# Fitting a nanobody to a helix and strand on an NAD(+) diphosphatase

This site on an NAD(+) diphosphatase from Acholeplasmataceae posed a mixed chemical problem. Hydrophobic side chains lay among charged helix residues and beside the polar backbone of a strand, so a nanobody had to cover greasy surface without leaving buried polar groups unpaired.

Target sequence: MKLLYCPTCGNKLSLKEIGDEGMIPYCQKCLKPWFDITYPTVIVLVVNENKEVLLLKQNEVTKDFYVLVAGYHQPGETLESTAIREVLEETGQVVNKFVYQKSFYYEKKDNIISGFIAYVKKQPFNQSLEVDELKWATIQEAKQLIKEGSIAYQMLELYI

Starting nanobody: QVQLVESGGGLVQAGASLRLSCAASGSTSTSRPYINGWYRQAPGKQRELVAAILTGSRVTNYADSVKGRFTISRDRAKNMVYLQMNSLKPEDTAVYYCNFLWYINGESRESWGQGTQVTVSS

Structure prediction before any mutation:
């Protein structure tokens, strides 16, 4: 995301050549550049002791497909903490082990997405208000329920 | 290494309140994130998660059976974790265990208390 106004003083930013970075929004009053930002997020494939994967449905995201646990980083967290928090908050599951897999760039929202596999001992669901449905699925069910070609599907493929 | 001691259990009538306390000793500052939890186990049943609180984000989660009646909280200065239990029901009768869970290299470690009995009579 490119900034239009200085977050410090509110002056309209102008483009200025900053070394090898090229034309960067710059505050003439504060004498500082304001580089472009990308929002850090996570996606988490949650797997239980029976090798079932946790799927969720959020009608605000899609009505046709299930997705994985995902969410935004919060200030003061590591991405690992974000992954653990999102799993607990959205599902009530307690992470026993987590493994970073890879990152993804999500062009539609200009997000960087850090992908984790999180292992849990299966517990009853305690879903958040924003989650319409939670379910445990076999790998074969998950392949049918997650949109092929999505980042969620790619996370499933990395587990297989 | 964390040692946990629960207190505050007892026999009460339905509708009463109890506050469970969990005193933690040992090093808790080297692990982030970590989760404090209260679990319970009724006779003949498996231990179930009742409430959890994540350190650093204040995120809480509750079992459906206790939502609106129970509140987990933490006093970091005293190394105490609490479970306030209101509107108690006979179904809440169980041994309650305090849990501290943290992570080393992506793997969890746990400490458990000895448990405190809560009995709710009709």
């Amino acid at each position: 995301m490119k900034l239009l106004y200085c977050p410090t003083c509110g002056n309209k930013l102008s483009l200025k050549e900053i070394g090898d970075e090229g034309m960067i929004p710059y505050c003439q009053k504060c004498l500082k550049p304001w580089f472009d930002i990308t929002y850090p997020t996570v996606i988490v494939l949650v797997v239980n002791e029976n090798k079932e994967v946790l799927l969720l449905k959020q009608n605000e995201v899609t009505k046709d497909f299930y997705v994985l646990v995902a969410g935004y980083h919060q200030p003061g967290e590591t991405l690992e903490s974000t992954a653990i928090r999102e799993v607990l908050e959205e599902t009530g599951q307690v992470v026993n082990k987590f493994v970073y897999q890879k990152s993804f760039y999500y062009e539609k929202k200009d997000n960087i997405i850090s992908g984790f596999i999180a292992y849990v001992k299966k517990q009853p669901f305690n879903q958040s208000l924003e989650v319409d449905e939670l379910k445990w699925a076999t790998i074969q069910e998950a392949k049918q329920l997650i949109k092929e070609g999505s980042i969620a599907y790619q996370m499933l493929e990395l587990y297989i | 290494q964390v040692q946990l001691v629960e207190s505050g259990g007892g026999l009460v009538q339905a509708g009463a309140s109890l506050r469970l306390s969990c005193a933690a000793s040992g090093s808790t500052s080297t692990s982030r994130p970590y989760i404090n939890g209260w679990y319970r186990q009724a006779p003949g049943k498996q231990r179930e998660l009742v409430a959890a609180i994540l350190t650093g984000s204040r995120v809480t989660n509750y079992a459906d059976s206790v939502k609106g009646r129970f509140t987990i909280s933490r006093d970091r200065a005293k190394n105490m974790v609490y479970l306030q239990m209101n509107s108690l029901k006979p179904e809440d009768t169980a041994v309650y265990y305090c849990n501290f869970l943290w992570y080393i290299n992506g793997e969890s470690r746990e400490s458990w208390g000895q448990g405190t009995q809560v009995t709710v009579s009709s």

All structures and outcomes here were computed from models of the interface, and none was measured.

## The strand and neighbouring hydrophobic patch

Step 1 made N61D+Y103R in the starting design, which served as the current lead. Binder N61 in CDR2 had hydrogen-bonded to target N126 and the L88 backbone. Binder Y103 in CDR3 had rested against target I84, V95 and F98 and bonded to the V95 backbone. The variant was predicted to bind far less strongly, and no reliable pose emerged. New charges near hydrophobic surface may have been costly, but the two mutations were not separated.

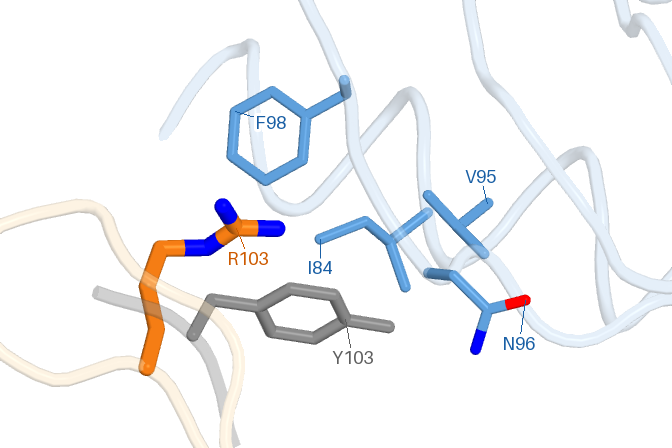
Y103R overlaid on the earlier pose, with the old side chain gray, the new one orange, and target I84, V95, N96 and F98 blue. These views use one predicted model apiece and draw its polar contacts as dashes; the text follows the consensus of the predictions, so the two can differ.

Step 2, S108N, changed a CDR3 serine that hydrogen-bonded to the target N96 backbone through both its main chain and side chain. My read of the prediction was a large loss in affinity. The nanobody could not be placed with confidence, perhaps because the longer amide did not fit so near the strand.

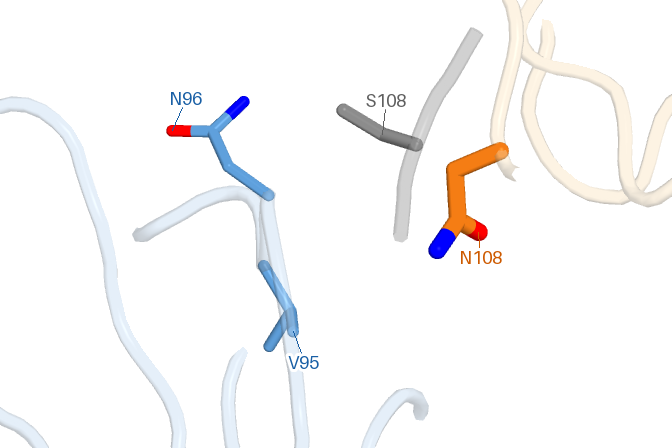
S108N overlaid on the earlier pose beside target V95 and N96.

Step 3, Y103F, removed the hydroxyl that bonded to the target V95 backbone while keeping the ring. Benchmarked against the current lead, it ranked far lower for predicted binding. Its placement was uncertain, suggesting that the hydroxyl helped anchor this pose.

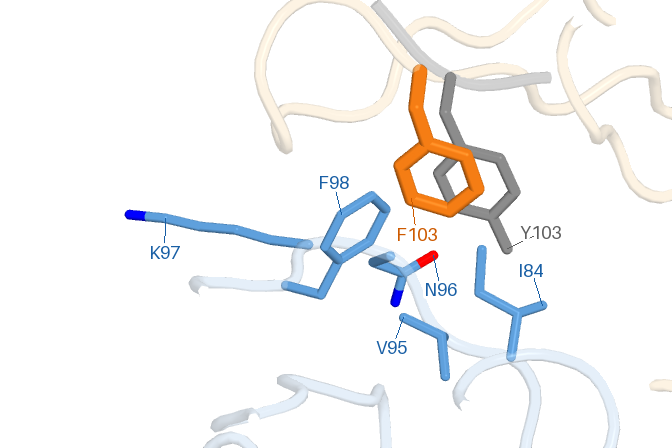
Y103F near target I84 and V95 through F98.

Step 4, Y103A, also removed the ring that lay against target I84, V95 and F98. The variant was expected to bind much less strongly. It found no convincing pose, plausibly because both packing and the hydrogen bond were gone.

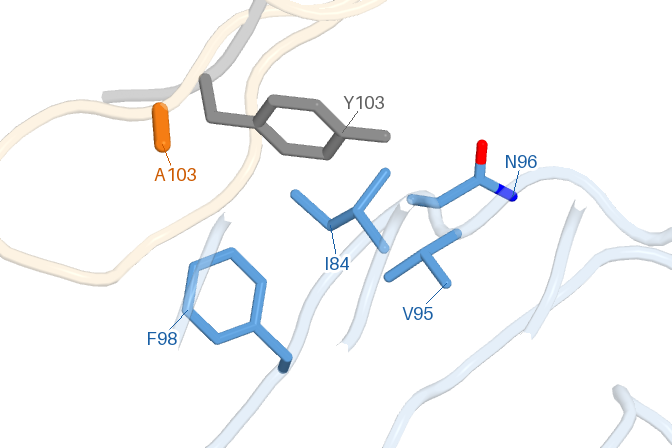
Y103A with target I84, V95, N96 and F98.

Step 5, I35W, enlarged a CDR1 residue that only grazed target I84 and V94. I read the model as showing a steep drop in affinity. No dependable complex formed, and the indole may have been too bulky for the gap.

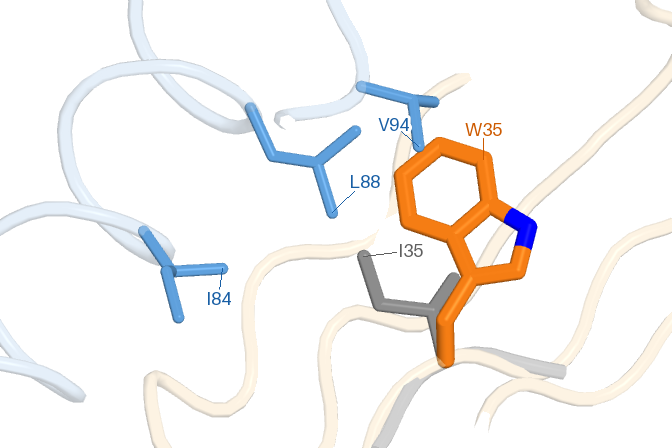
I35W superimposed on the earlier pose near target I84, L88 and V94.

Step 6, S108F, put an aromatic ring in place of the serine bonded to target N96. Against the current lead, its computed binding ranked far lower. The pose was unresolved, as with asparagine, consistent with a need for a small hydrogen-bonding side chain.

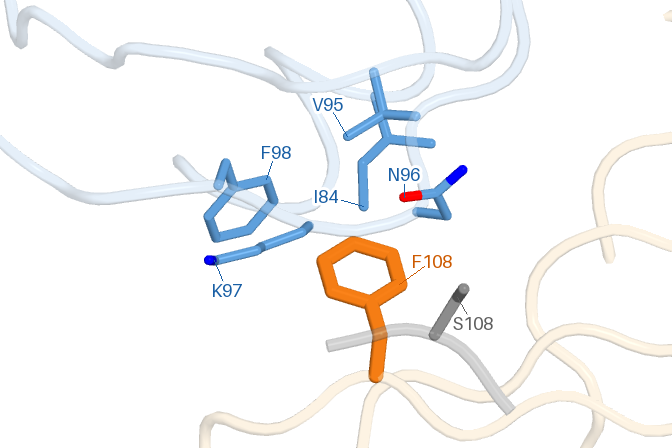
S108F beside target I84 and V95 through F98.

Step 7, L101D, altered a CDR3 leucine in light contact with target V94, V95 and N96. The variant was predicted to bind far more weakly. It lacked a trustworthy pose, possibly because a carboxylate would shed water here without gaining a positive partner.

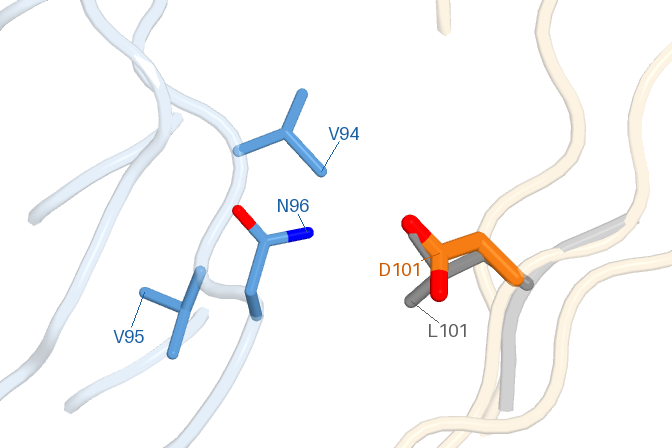
L101D overlaid on the earlier pose by target V94, V95 and N96.

## The helix face and adjoining strand

Step 8, L54H, still made on the starting design, replaced a CDR2 leucine that leaned on target R85. My read was a predicted gain in affinity, and the variant became the current lead. H54 hydrogen-bonded to the side chain and backbone of target S81 and packed against S81, I84 and R85. The imidazole probably suited this partly polar helix because it could both pack and bond.

The pose also shifted. Binder Y34 gained contact with target I84 and bonds to the V95 and N96 backbones. Binder P33 left target S81 and I84, and binder N61 lost its bond to the target L88 backbone.

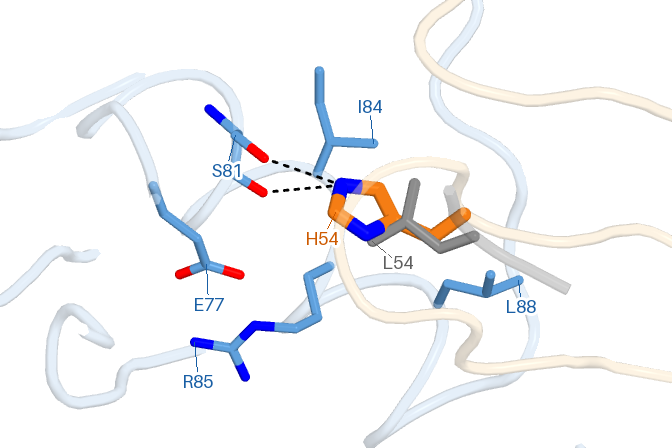
L54H with target E77, S81, I84, R85 and L88.

Step 9 made L101F+R109F in CDR3, where L101 now touched target N96 and R109 had no consistent partner. Benchmarked against the current lead, the pair ranked far lower for modelled binding. No clear pose remained. Crowding at the strand or an altered loop shape could have been responsible, and neither mutation could be singled out.

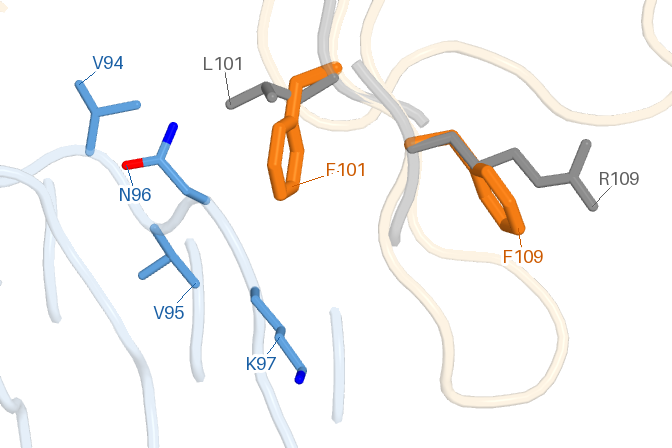
L101F+R109F overlaid on the earlier pose near target V94 through K97.

Step 10, T55S, removed a methyl group from a CDR2 residue with no lasting target contact. The variant was predicted to bind much less strongly. Serine made no stable contact either, so the contacts did not explain the result.

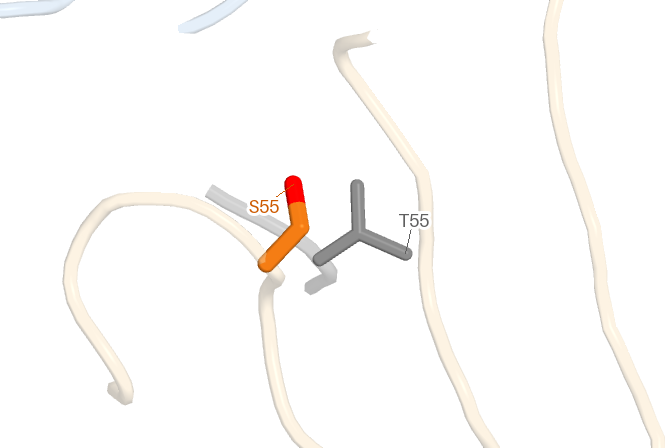
T55S, with no target residue close enough to draw.

Step 11 tried S108N in the shifted pose, where the serine lay against target K97. My read was again a large loss in computed affinity. The model could not settle on a placement, suggesting that room remained limited here.

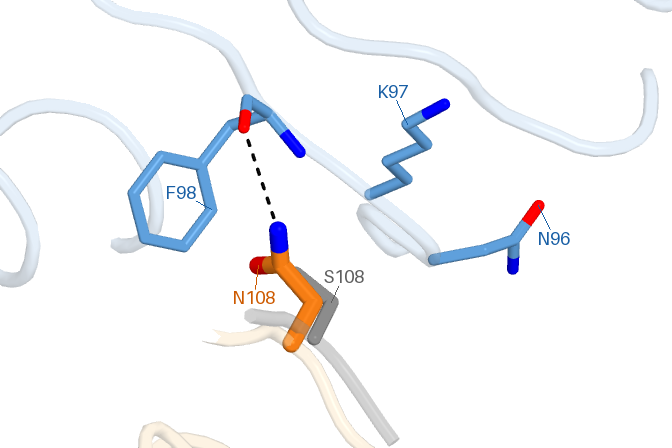
S108N beside target N96, K97 and F98.

Step 12 made Y34L+E110N. In CDR1, Y34 had packed against target I84 and F98 and bonded to the V95 and N96 backbones, while E110 in CDR3 had only brushed target N96. The variant ranked higher for predicted binding than the current lead and replaced it.

L34 sat against target S81 and F98, and N110 bonded to the target N96 backbone. The backbone of binder R47 gained a bond to target K121, binder A52 met target V94, and binder S108 moved from target K97 to F98. Binder N61 lost its packing with target L88, and binder K67 its bond to target N126. A smaller hydrophobe and a neutral amide may have allowed closer seating, though neither mutation was tested alone.

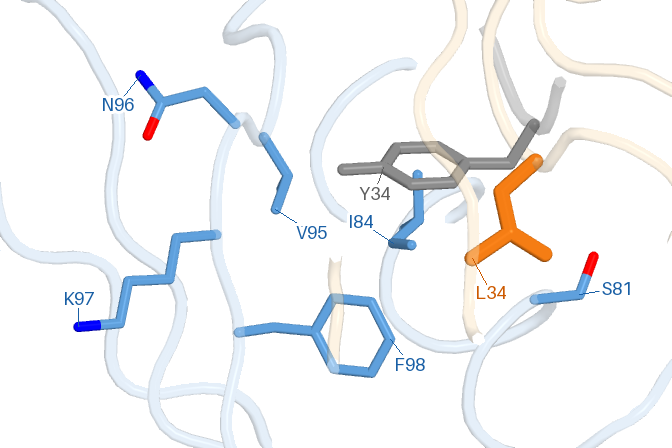
Y34L with target S81, I84 and V95 through F98.

## The hydrophobic centre and its rim

Step 13, S57D, changed a CDR2 serine resting on target R85. The variant was expected to bind far less strongly. Despite the nearby arginine, no credible pose emerged. The cost of desolvating aspartate, or repulsion from acidic target residues such as E77, may have outweighed any attraction.

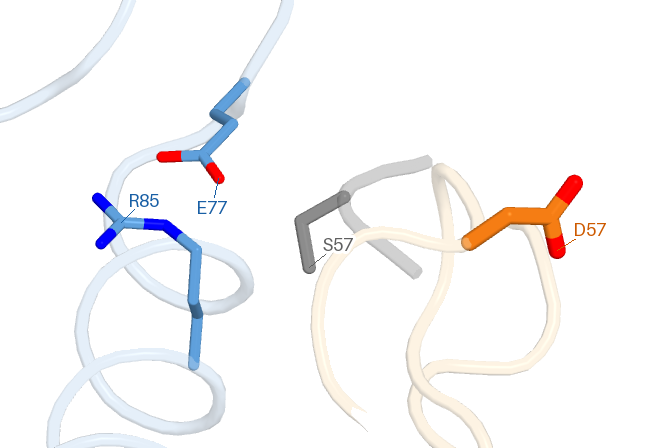
S57D superimposed on the earlier pose near target E77 and R85.

Step 14, I35L, reshaped a side chain that by now packed against target I84 and V94. I read this as a gain in predicted affinity, and it was carried into the current lead. Leucine touched the same residues, so the contacts alone gave no explanation. Its different branching may have fitted the patch better without tryptophan's bulk.

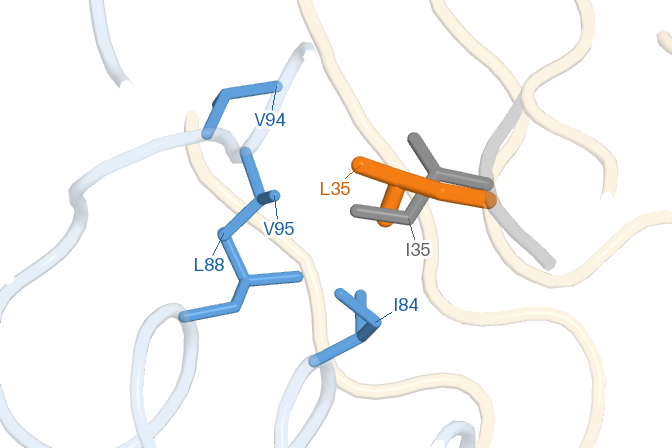
I35L among target I84, L88, V94 and V95.

Step 15 repeated T55S, with the threonine still lacking a regular target partner. Benchmarked against the current lead, it ranked about equally for modelled binding, and T55 stayed. Serine again made no persistent contact. The contrast with step 10 suggested that its effect depended on the surrounding sequence.

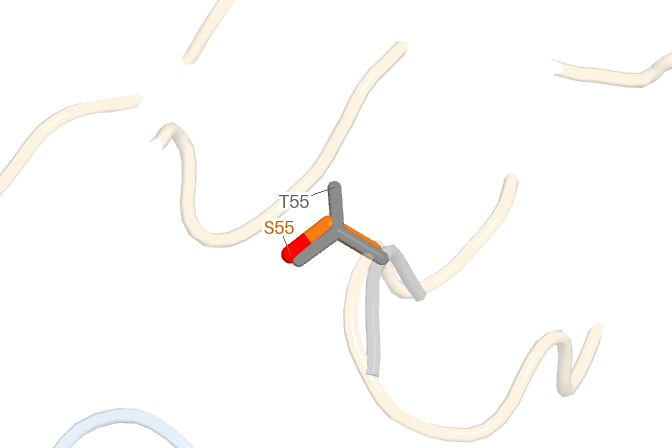
T55S, with no target residue within drawing distance.

Step 16 made L35E+S108G. Binder L35 had covered target I84 and V94, while S108 had touched target F98 and bonded to its backbone. The variant was predicted to bind much more weakly, with no well-defined pose. Burying a charge, losing the serine hydroxyl or loosening CDR3 could each have contributed.

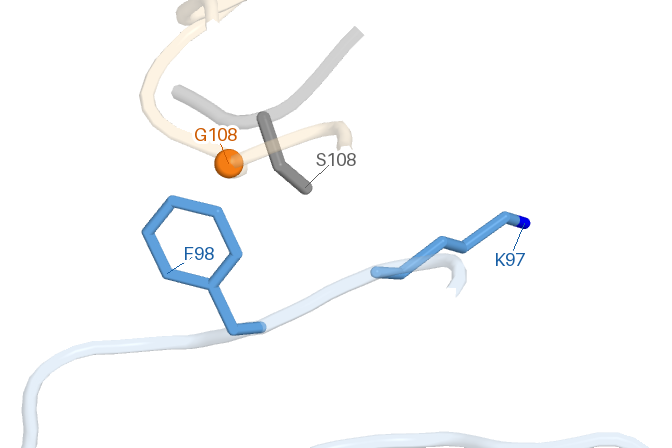
S108G beside target K97 and F98.

Step 17 made V59L+L101I. In CDR2, V59 had packed against target L88 and E89, while binder L101 lay on target V95 and F98. My read was a large loss in predicted affinity. L59 touched target R85 and E89, and I101 touched N96. Trading hydrophobic partners for polar ones probably hurt, although the effect could not be assigned to either mutation.

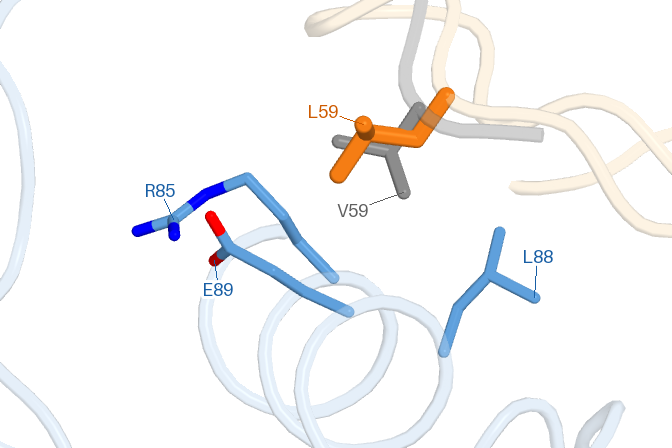
V59L with target R85, L88 and E89.

## The whole interface

The best design carried Y34L+I35L+L54H+E110N. It ranked far above the start for predicted binding, and its interface was modelled with confidence.

Final nanobody: QVQLVESGGGLVQAGASLRLSCAASGSTSTSRPLLNGWYRQAPGKQRELVAAIHTGSRVTNYADSVKGRFTISRDRAKNMVYLQMNSLKPEDTAVYYCNFLWYINGESRNSWGQGTQVTVSS

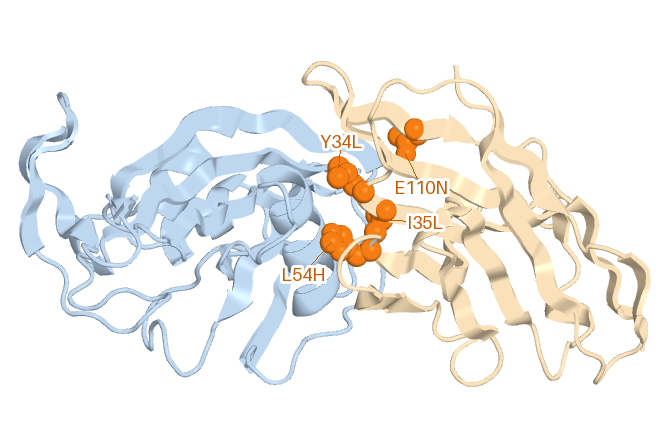
The final complex, with the target pale blue, the binder pale orange and side chains that differ from the start as orange spheres.

The predictions favored medium-sized hydrophobes at the centre: binder L34 against target E80, S81 and F98, L35 against I84 and V94, V59 against L88 and E89, and L101 against V95 and F98. They also favored tyrosine at binder position 103, which finished against target E80 and F98, though its replacements were tested only in the starting design.

Around that centre, they favored compact hydrogen-bonding side chains. Binder H54 paired with target S81, N61 with target N126 and the G92 backbone, and S108 and N110 with the target F98 and N96 backbones respectively.

The changes to avoid, by these predictions, were tryptophan at binder position 35, larger residues at 108 and aspartate at 57 or 101. New charges at 35, 61 and 103 also fared poorly, though only in paired mutations. Even conservative swaps needed checking in the design that would carry them.